Tuning a minibinder against a DUF3558 protein

An exposed phenylalanine, with a tyrosine and a leucine nearby on the same sheet, gave this site a greasy patch amid polar and charged side chains. The target was a DUF3558 domain-containing protein from Saccharopolyspora, possibly just one domain of it, and the binder was a 64-residue miniprotein. Every structure here was predicted, and every binding verdict was computed from those structures rather than measured.

Target: MLRRATLTAVSLLAVLGASACSPGSTTPPKTPPTESATTTSSAAPKVENPKNLKAITDACQLLTKDQISQLGGDAGSQPPEESKSKYDESQCKWRSDAFTAYAAINTKAGGLAKIMEAAESSDNFKQTQVGGYQGARVDEQSNLCRIELAIADDQSLEVNYFKNAGGTPEMNDPCGYAEKITGEALKNVPDA

Starting binder: MKLTKKQLKDKAQDVVQDLFVNGKVPEVDGDPDLAKYGPNATEQQYQEVYDRLYYKFVEKYGLQ

Modelled complex:
Amino acid sequence: MLRRATLTAVSLLAVLGASACSPGSTTPPKTPPTESATTTSSAAPKVENPKNLKAITDACQLLTKDQISQLGGDAGSQPPEESKSKYDESQCKWRSDAFTAYAAINTKAGGLAKIMEAAESSDNFKQTQVGGYQGARVDEQSNLCRIELAIADDQSLEVNYFKNAGGTPEMNDPCGYAEKITGEALKNVPDA
Amino acid sequence: MKLTKKQLKDKAQDVVQDLFVNGKVPEVDGDPDLAKYGPNATEQQYQEVYDRLYYKFVEKYGLQ
């Protein structure tokens, strides 16, 4: 099924970045910087222009048949399948010969703080943006990727993408294609 | 009724993808070697799960 094996675990980038960036501290903290930098502004980022996934009761509404067709998901496709996700909320699955995509809504345990907390504690997260919203690429491998996207302070959209057989070269970039699918799904989520 | 190799591979692929996304599927309940995998499994673990499911489906449905 999957190609393999290569699998390498490309997660190292996250680790390297962390170690290189903070030499320490030091200089700025001499008297003055510390006092002035202490600032006050430690609030977590808020979502600008939030959307509302609570308005979506069936996650299969997140992508229309036309959008799936434009994404290349027609050949060998099955009807979209709605189910309960690991968040106990709606999730939809679109399977075709070229790829399988899942989209899940998370209105009870989502949001940027949760995504970033996971990113800090995992060596398999990379920050990303889709449609102006902040999020993360999770578990990227040669043929799969999960996107977690904060579309409101407490709500997230999760897309899982798996490359199957055939398709176009663009589909072989799993996180790029997962982000493309996520961007199409955002078009169907109303503003908050 | 027996299934083609492609149909059996597609079934195994479908279940593995559900397992990766949801962390559990009925097809692996009662199989401790498979039930230990969840979302975030490595690609090698994913291949192991796929291979085991494929052979279970060959046994269950028969290969044409």

Each mutant was built on the incumbent, the best design up to that point, and compared with it. Mutations came in pairs, so assigning credit to either was an inference.

The first mutant combined Gln17Ile and Val21Thr in the binder's first helix. Gln17 had hydrogen-bonded to target Arg95, Thr100 and Asn164 and touched Tyr102 and Phe162, while Val21 rested against target Tyr102, Asn160 and Phe162. The predicted effect on affinity was severely detrimental. No reliable docking emerged, perhaps because isoleucine could not replace the amide's hydrogen bonds and threonine put a hydroxyl on a greasy surface.

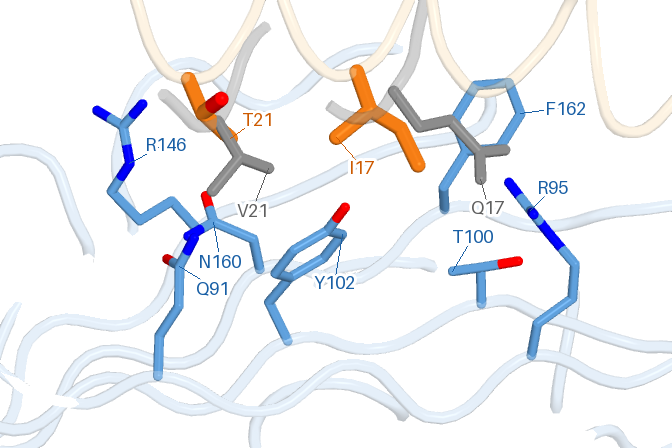
Gln17Ile and Val21Thr near target Arg95, Thr100, Tyr102 and Phe162, with old side chains gray, new ones orange and target residues blue. Dashes in these pictures mark polar contacts in a single prediction; the description keeps to bonds found in a majority of the models.

Val21Arg changed the same valine, alongside Tyr46Phe in the second helix, where the tyrosine had leaned on target Leu144 and Phe162. The modelled grip loosened. Arg21 hydrogen-bonded to target Lys86 and Tyr102, but both new residues lost Phe162, and binder Gln17 traded its usual hydrogen bonds for one to Tyr102. The long arginine may have unsettled its neighbor.

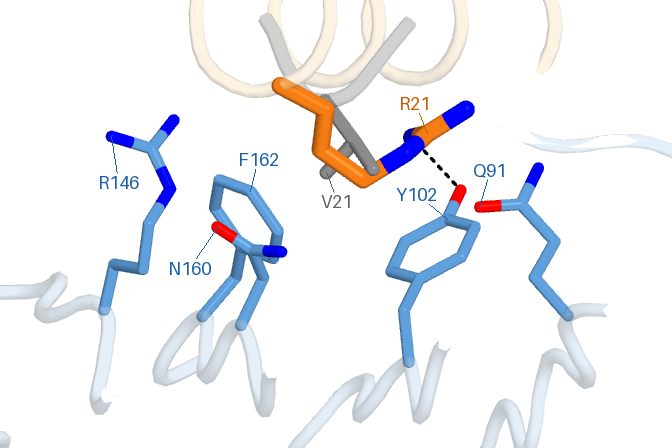
Val21Arg near target Gln91, Tyr102, Asn160 and Phe162.

Next came Asn40Ala and Glu43Met. The binder's loop residue Asn40 had touched target Asp139 and hydrogen-bonded to Arg146, and Glu43, in the second helix, had bonded to target Gln141 and Ser142. This binder was predicted to stick less well than the incumbent. Ala40 made no lasting contact, Met43 lay against target Asp139, Leu144 and Phe162, and the binder shifted, again breaking Gln17's original hydrogen bonds. The new greasy contact apparently could not repay the polar losses.

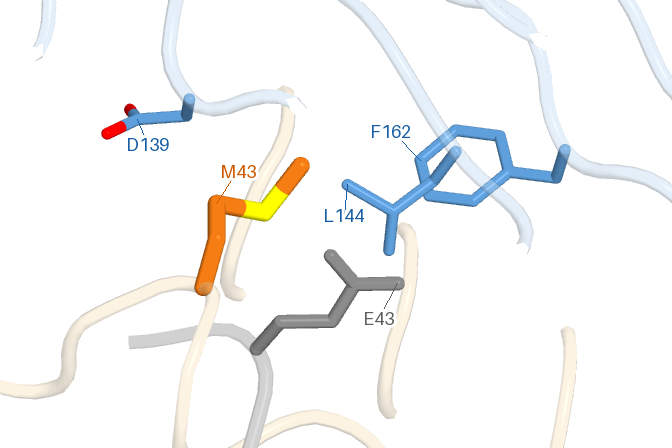
Glu43Met near target Asp139, Leu144 and Phe162, with the old binder laid onto the new pose.

Asp18Met was paired with Val21His. Asp18, in the first helix, had formed a salt bridge with target Lys93 and hydrogen-bonded to Tyr102. The computed effect on affinity was detrimental. His21 kept the valine's contacts and added hydrogen bonds to target Gln91 and Asn160, but Met18 only grazed its partners, making the lost carboxylate a likely culprit.

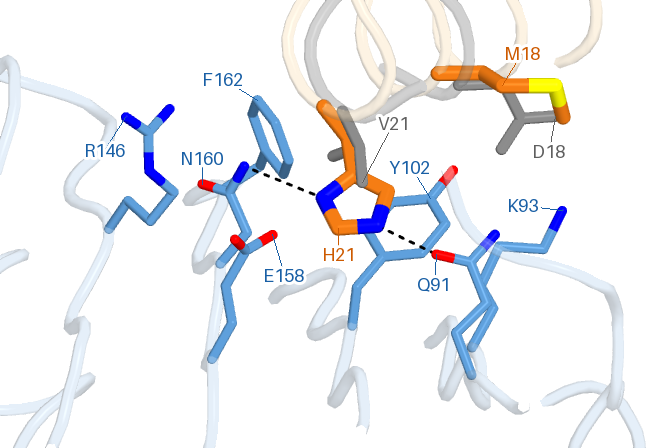
Asp18Met and Val21His near target Gln91, Lys93, Tyr102 and Asn160.

Gln17Ser and Val21Trp revisited the two residues over target Tyr102 and Phe162. The predicted grip loosened drastically, and the binder had no dependable placement. Serine was probably too short to span the glutamine's partners, and tryptophan may have been too bulky.

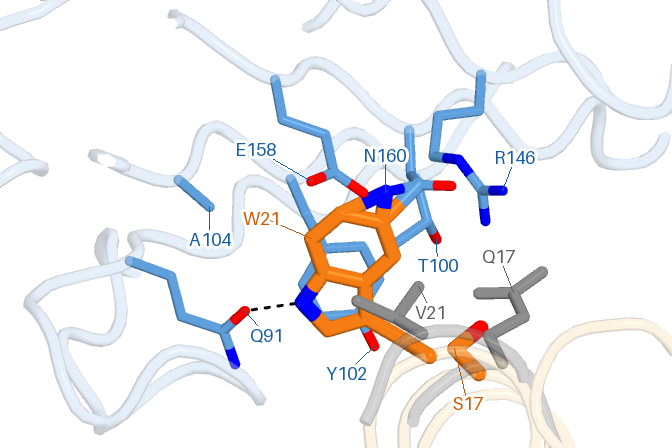
Gln17Ser and Val21Trp near target Thr100, Tyr102 and Asn160.

Tyr46Ile and Tyr50Phe altered the second helix, where Tyr46 met target Leu144 and Phe162 and Tyr50 had no regular partner. The mutant was expected to stick about as well as the incumbent, which stayed. Ile46 merely brushed target Gln141 and Leu144, and Phe50 remained unengaged, suggesting that the ring at 46 was dispensable.

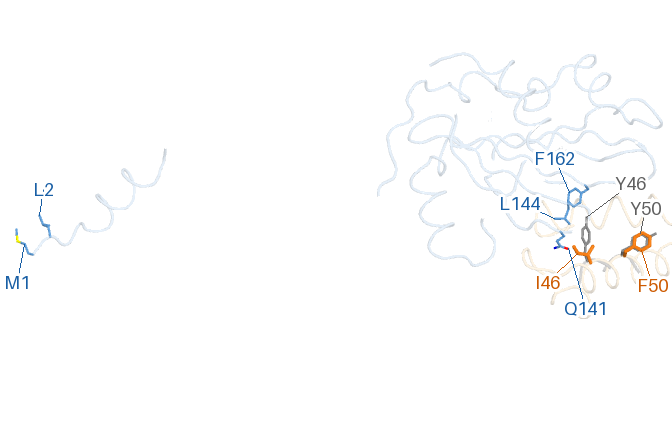
Tyr46Ile and Tyr50Phe, shown with target Gln141, Leu144 and Phe162.

Asp10Gln and Asp14Glu changed two acids in the first helix. Asp10 had been salt-bridged to target Arg95, while Asp14 paired with Lys93 and touched Arg95. Essentially no effect on affinity was expected, and neither mutation was kept. The binder shifted and Gln10 disengaged, but Glu14 took over the bridge to Arg95, which may have compensated.

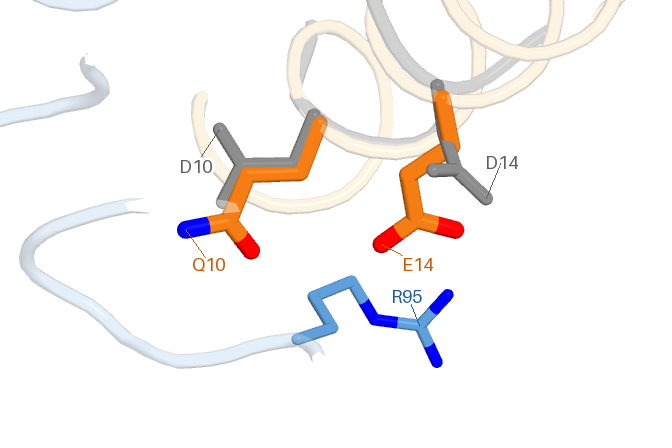
Asp10Gln and Asp14Glu beside target Arg95, with the old binder laid onto the new pose.

Asp14Tyr and Gln17Trp put aromatics in place of Lys93's partner and the glutamine bonded to target Arg95, Thr100 and Asn164. The modelled binder stuck far worse than the incumbent. With no trustworthy complex to inspect, crowding was only a guess, but like the earlier pairs without a clear docking, this one had removed Gln17.

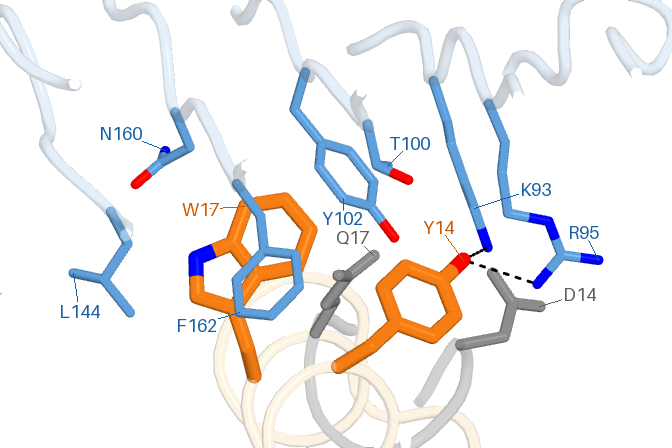
Asp14Tyr and Gln17Trp near target Lys93, Arg95, Tyr102 and Phe162.

Asp14Glu returned with Asn22His, at a first-helix asparagine that had hydrogen-bonded to target Gln91. The predicted effect on affinity was detrimental. His22 kept that bond, and Glu14 bridged target Lys93 and Arg95 but approached the like-charged Glu81, while binder Tyr46 lost its packing. Since Glu14 had been tolerated before, either that repulsion or the histidine could have been responsible.

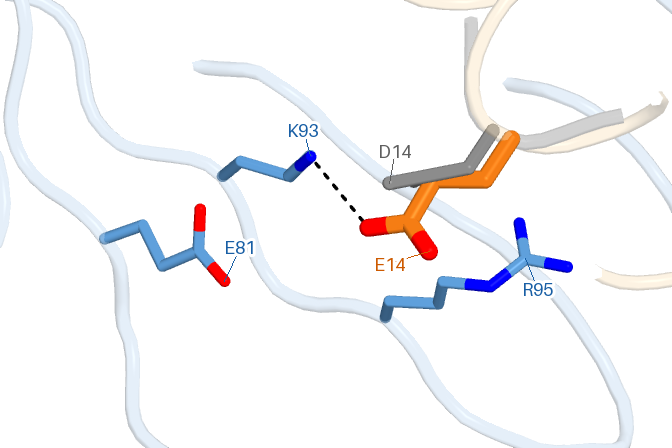
Asp14Glu among target Glu81, Lys93 and Arg95.

Asp14Ser removed the acid facing target Lys93, and Val25Thr changed a loop residue with no persistent target contact. The computed grip tightened, and this became the incumbent. Ser14 hydrogen-bonded to Lys93 and still touched Arg95, while Thr25 stayed unengaged. Binder Lys6 gained a salt bridge to target Asp97 and Asp10 a backbone hydrogen bond with Arg95, although Tyr46 lost its packing. A smaller polar residue may have let the helix settle better.

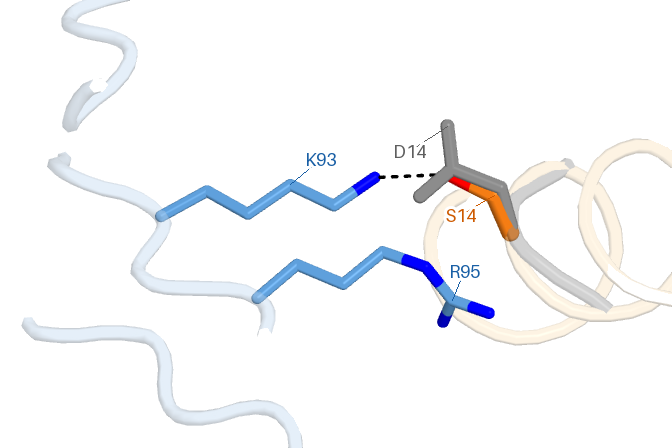
Asp14Ser beside target Lys93 and Arg95.

On that background came Asp10Leu, at the acid paired with target Arg95, and Ala41Ile, at a loop position then lacking a stable contact. The binder was predicted to stick about as well as the incumbent, so both were dropped. Leu10 retained only the backbone bond, and the Lys6 bridge and the Gln17 bond to Arg95 disappeared. Ile41 made a backbone hydrogen bond with target Gln141 and binder Tyr46 regained Phe162, perhaps balancing the losses.

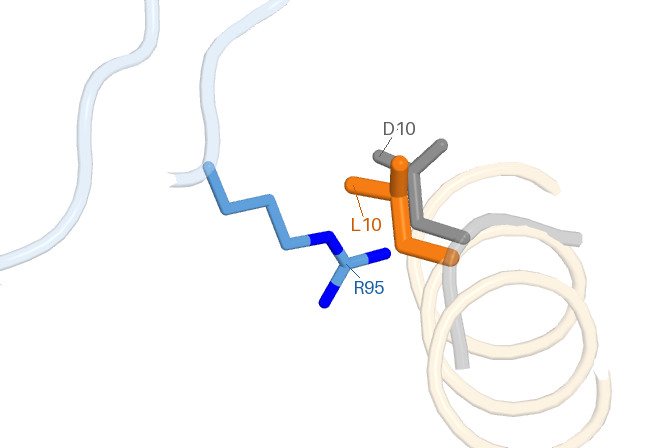
Asp10Leu beside target Arg95.

Phe20Tyr was combined with Ala41Met at that same loop position. Phe20, in the first helix, had covered target Leu144 and Phe162 and made a backbone hydrogen bond with Arg146. The expected effect on affinity was beneficial, and both were carried forward. Tyr20 kept the packing and hydrogen-bonded to target Asp139, Met41 made a backbone bond with Gln141, and binder Tyr46 recovered its contacts. Ile41 had made the same bond without a net gain, hinting that the new hydroxyl helped.

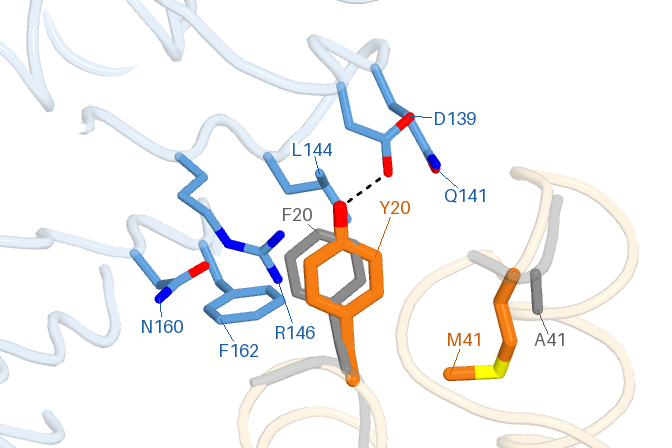
Phe20Tyr and Ala41Met near target Asp139, Gln141, Leu144 and Phe162.

Tyr20Lys then replaced that tyrosine, together with Pro39Leu at a loop proline that had only skimmed target Asp139 and Arg146. The modelled grip tightened, giving a new incumbent. Lys20 formed a salt bridge with Asp139 while still lying across Leu144 and Phe162, and Leu39 reached target Lys86. Lysine plausibly suited this spot by offering a greasy stem and a positive tip.

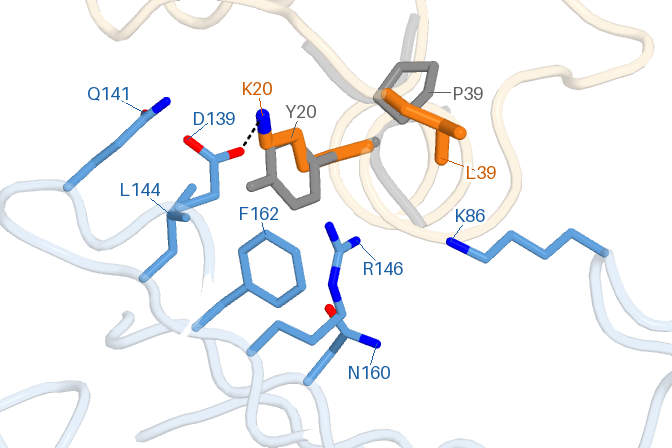
Tyr20Lys and Pro39Leu near target Lys86, Asp139, Leu144 and Phe162.

Lys6Leu and Lys20Glu replaced the first-helix lysines bridging to target Asp97 and Asp139, respectively. This binder was expected to stick worse than the incumbent. Leu6 lost contact, and Glu20 kept the packing but sat near Asp139's negative charge. The Lys6 bridge had vanished earlier without a net cost, so charge reversal at 20 seemed the likelier cause.

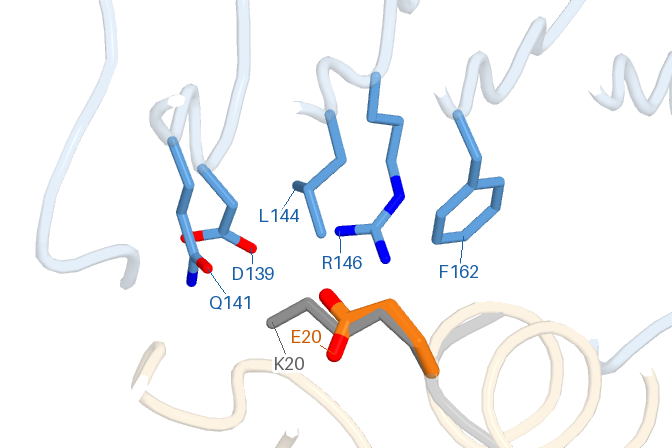
Lys20Glu near target Asp139, Leu144 and Phe162.

Val21Tyr and Tyr46Trp enlarged two residues touching target Phe162. The computed effect on affinity was strongly detrimental. Tyr21 kept the valine's contacts and hydrogen-bonded to target Glu158, but Trp46 lost touch with the target. Binder Gln13 also let go of target Asn164, and Gln17 of Tyr102, as though the added bulk had pried the helix up.

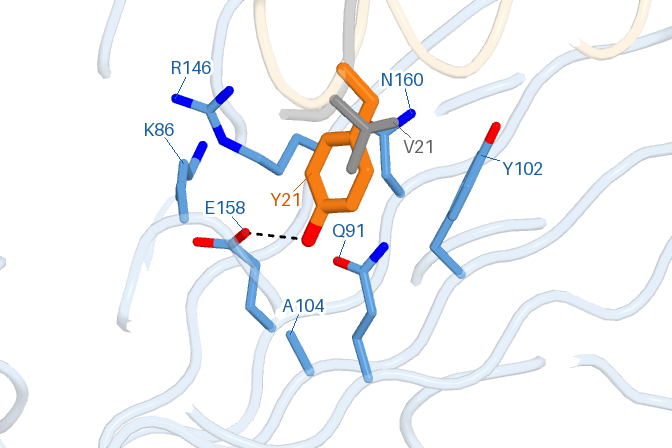
Val21Tyr near target Tyr102, Glu158 and Asn160.

Leu39Tyr changed the residue against target Lys86, and Glu43Lys the one touching Gln141 and hydrogen-bonded to Ser142. The predicted grip loosened. Tyr39 still met Lys86, whereas Lys43 hardly reached either partner, pointing to the lost glutamate.

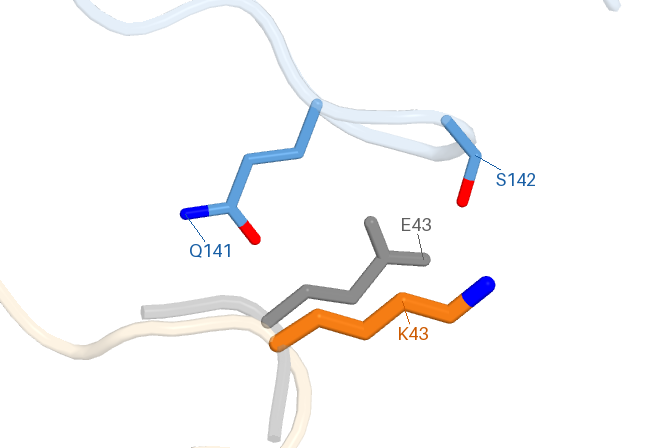
Glu43Lys beside target Gln141 and Ser142.

The best design overall was therefore the Tyr20Lys and Pro39Leu mutant. It carried Asp14Ser, Phe20Lys, Val25Thr, Pro39Leu and Ala41Met relative to the start, and was predicted to bind far better, with a confidently modelled interface.

Final binder: MKLTKKQLKDKAQSVVQDLKVNGKTPEVDGDPDLAKYGLNMTEQQYQEVYDRLYYKFVEKYGLQ

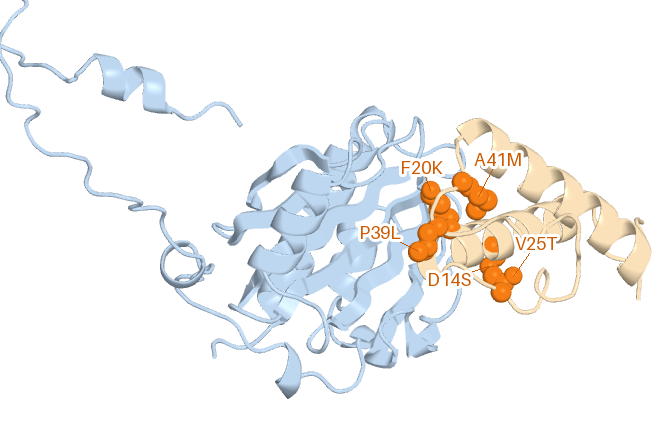
The final complex, with the target pale blue, the binder pale orange and side chains that differ from the start as orange spheres.

For this target, the predictions favored a helix across the sheet, with binder Gln17 bonding to target Arg95, Thr100 and Asn164, and compact Val21 against Tyr102 and Phe162. They favored small, polar Ser14 and acidic Asp18 facing target Lys93, a lysine at 20 crossing Leu144 and Phe162 to reach Asp139, and Glu43 beside Gln141 and Ser142. Leu39 and Met41 in the loop accompanied gains, while binder positions 10 and 46 tolerated some change. The things to avoid, bearing in mind that none was tested alone, were replacing Gln17, adding bulk at 21, putting an acid at 20, and giving up the carboxylates at 18 and 43.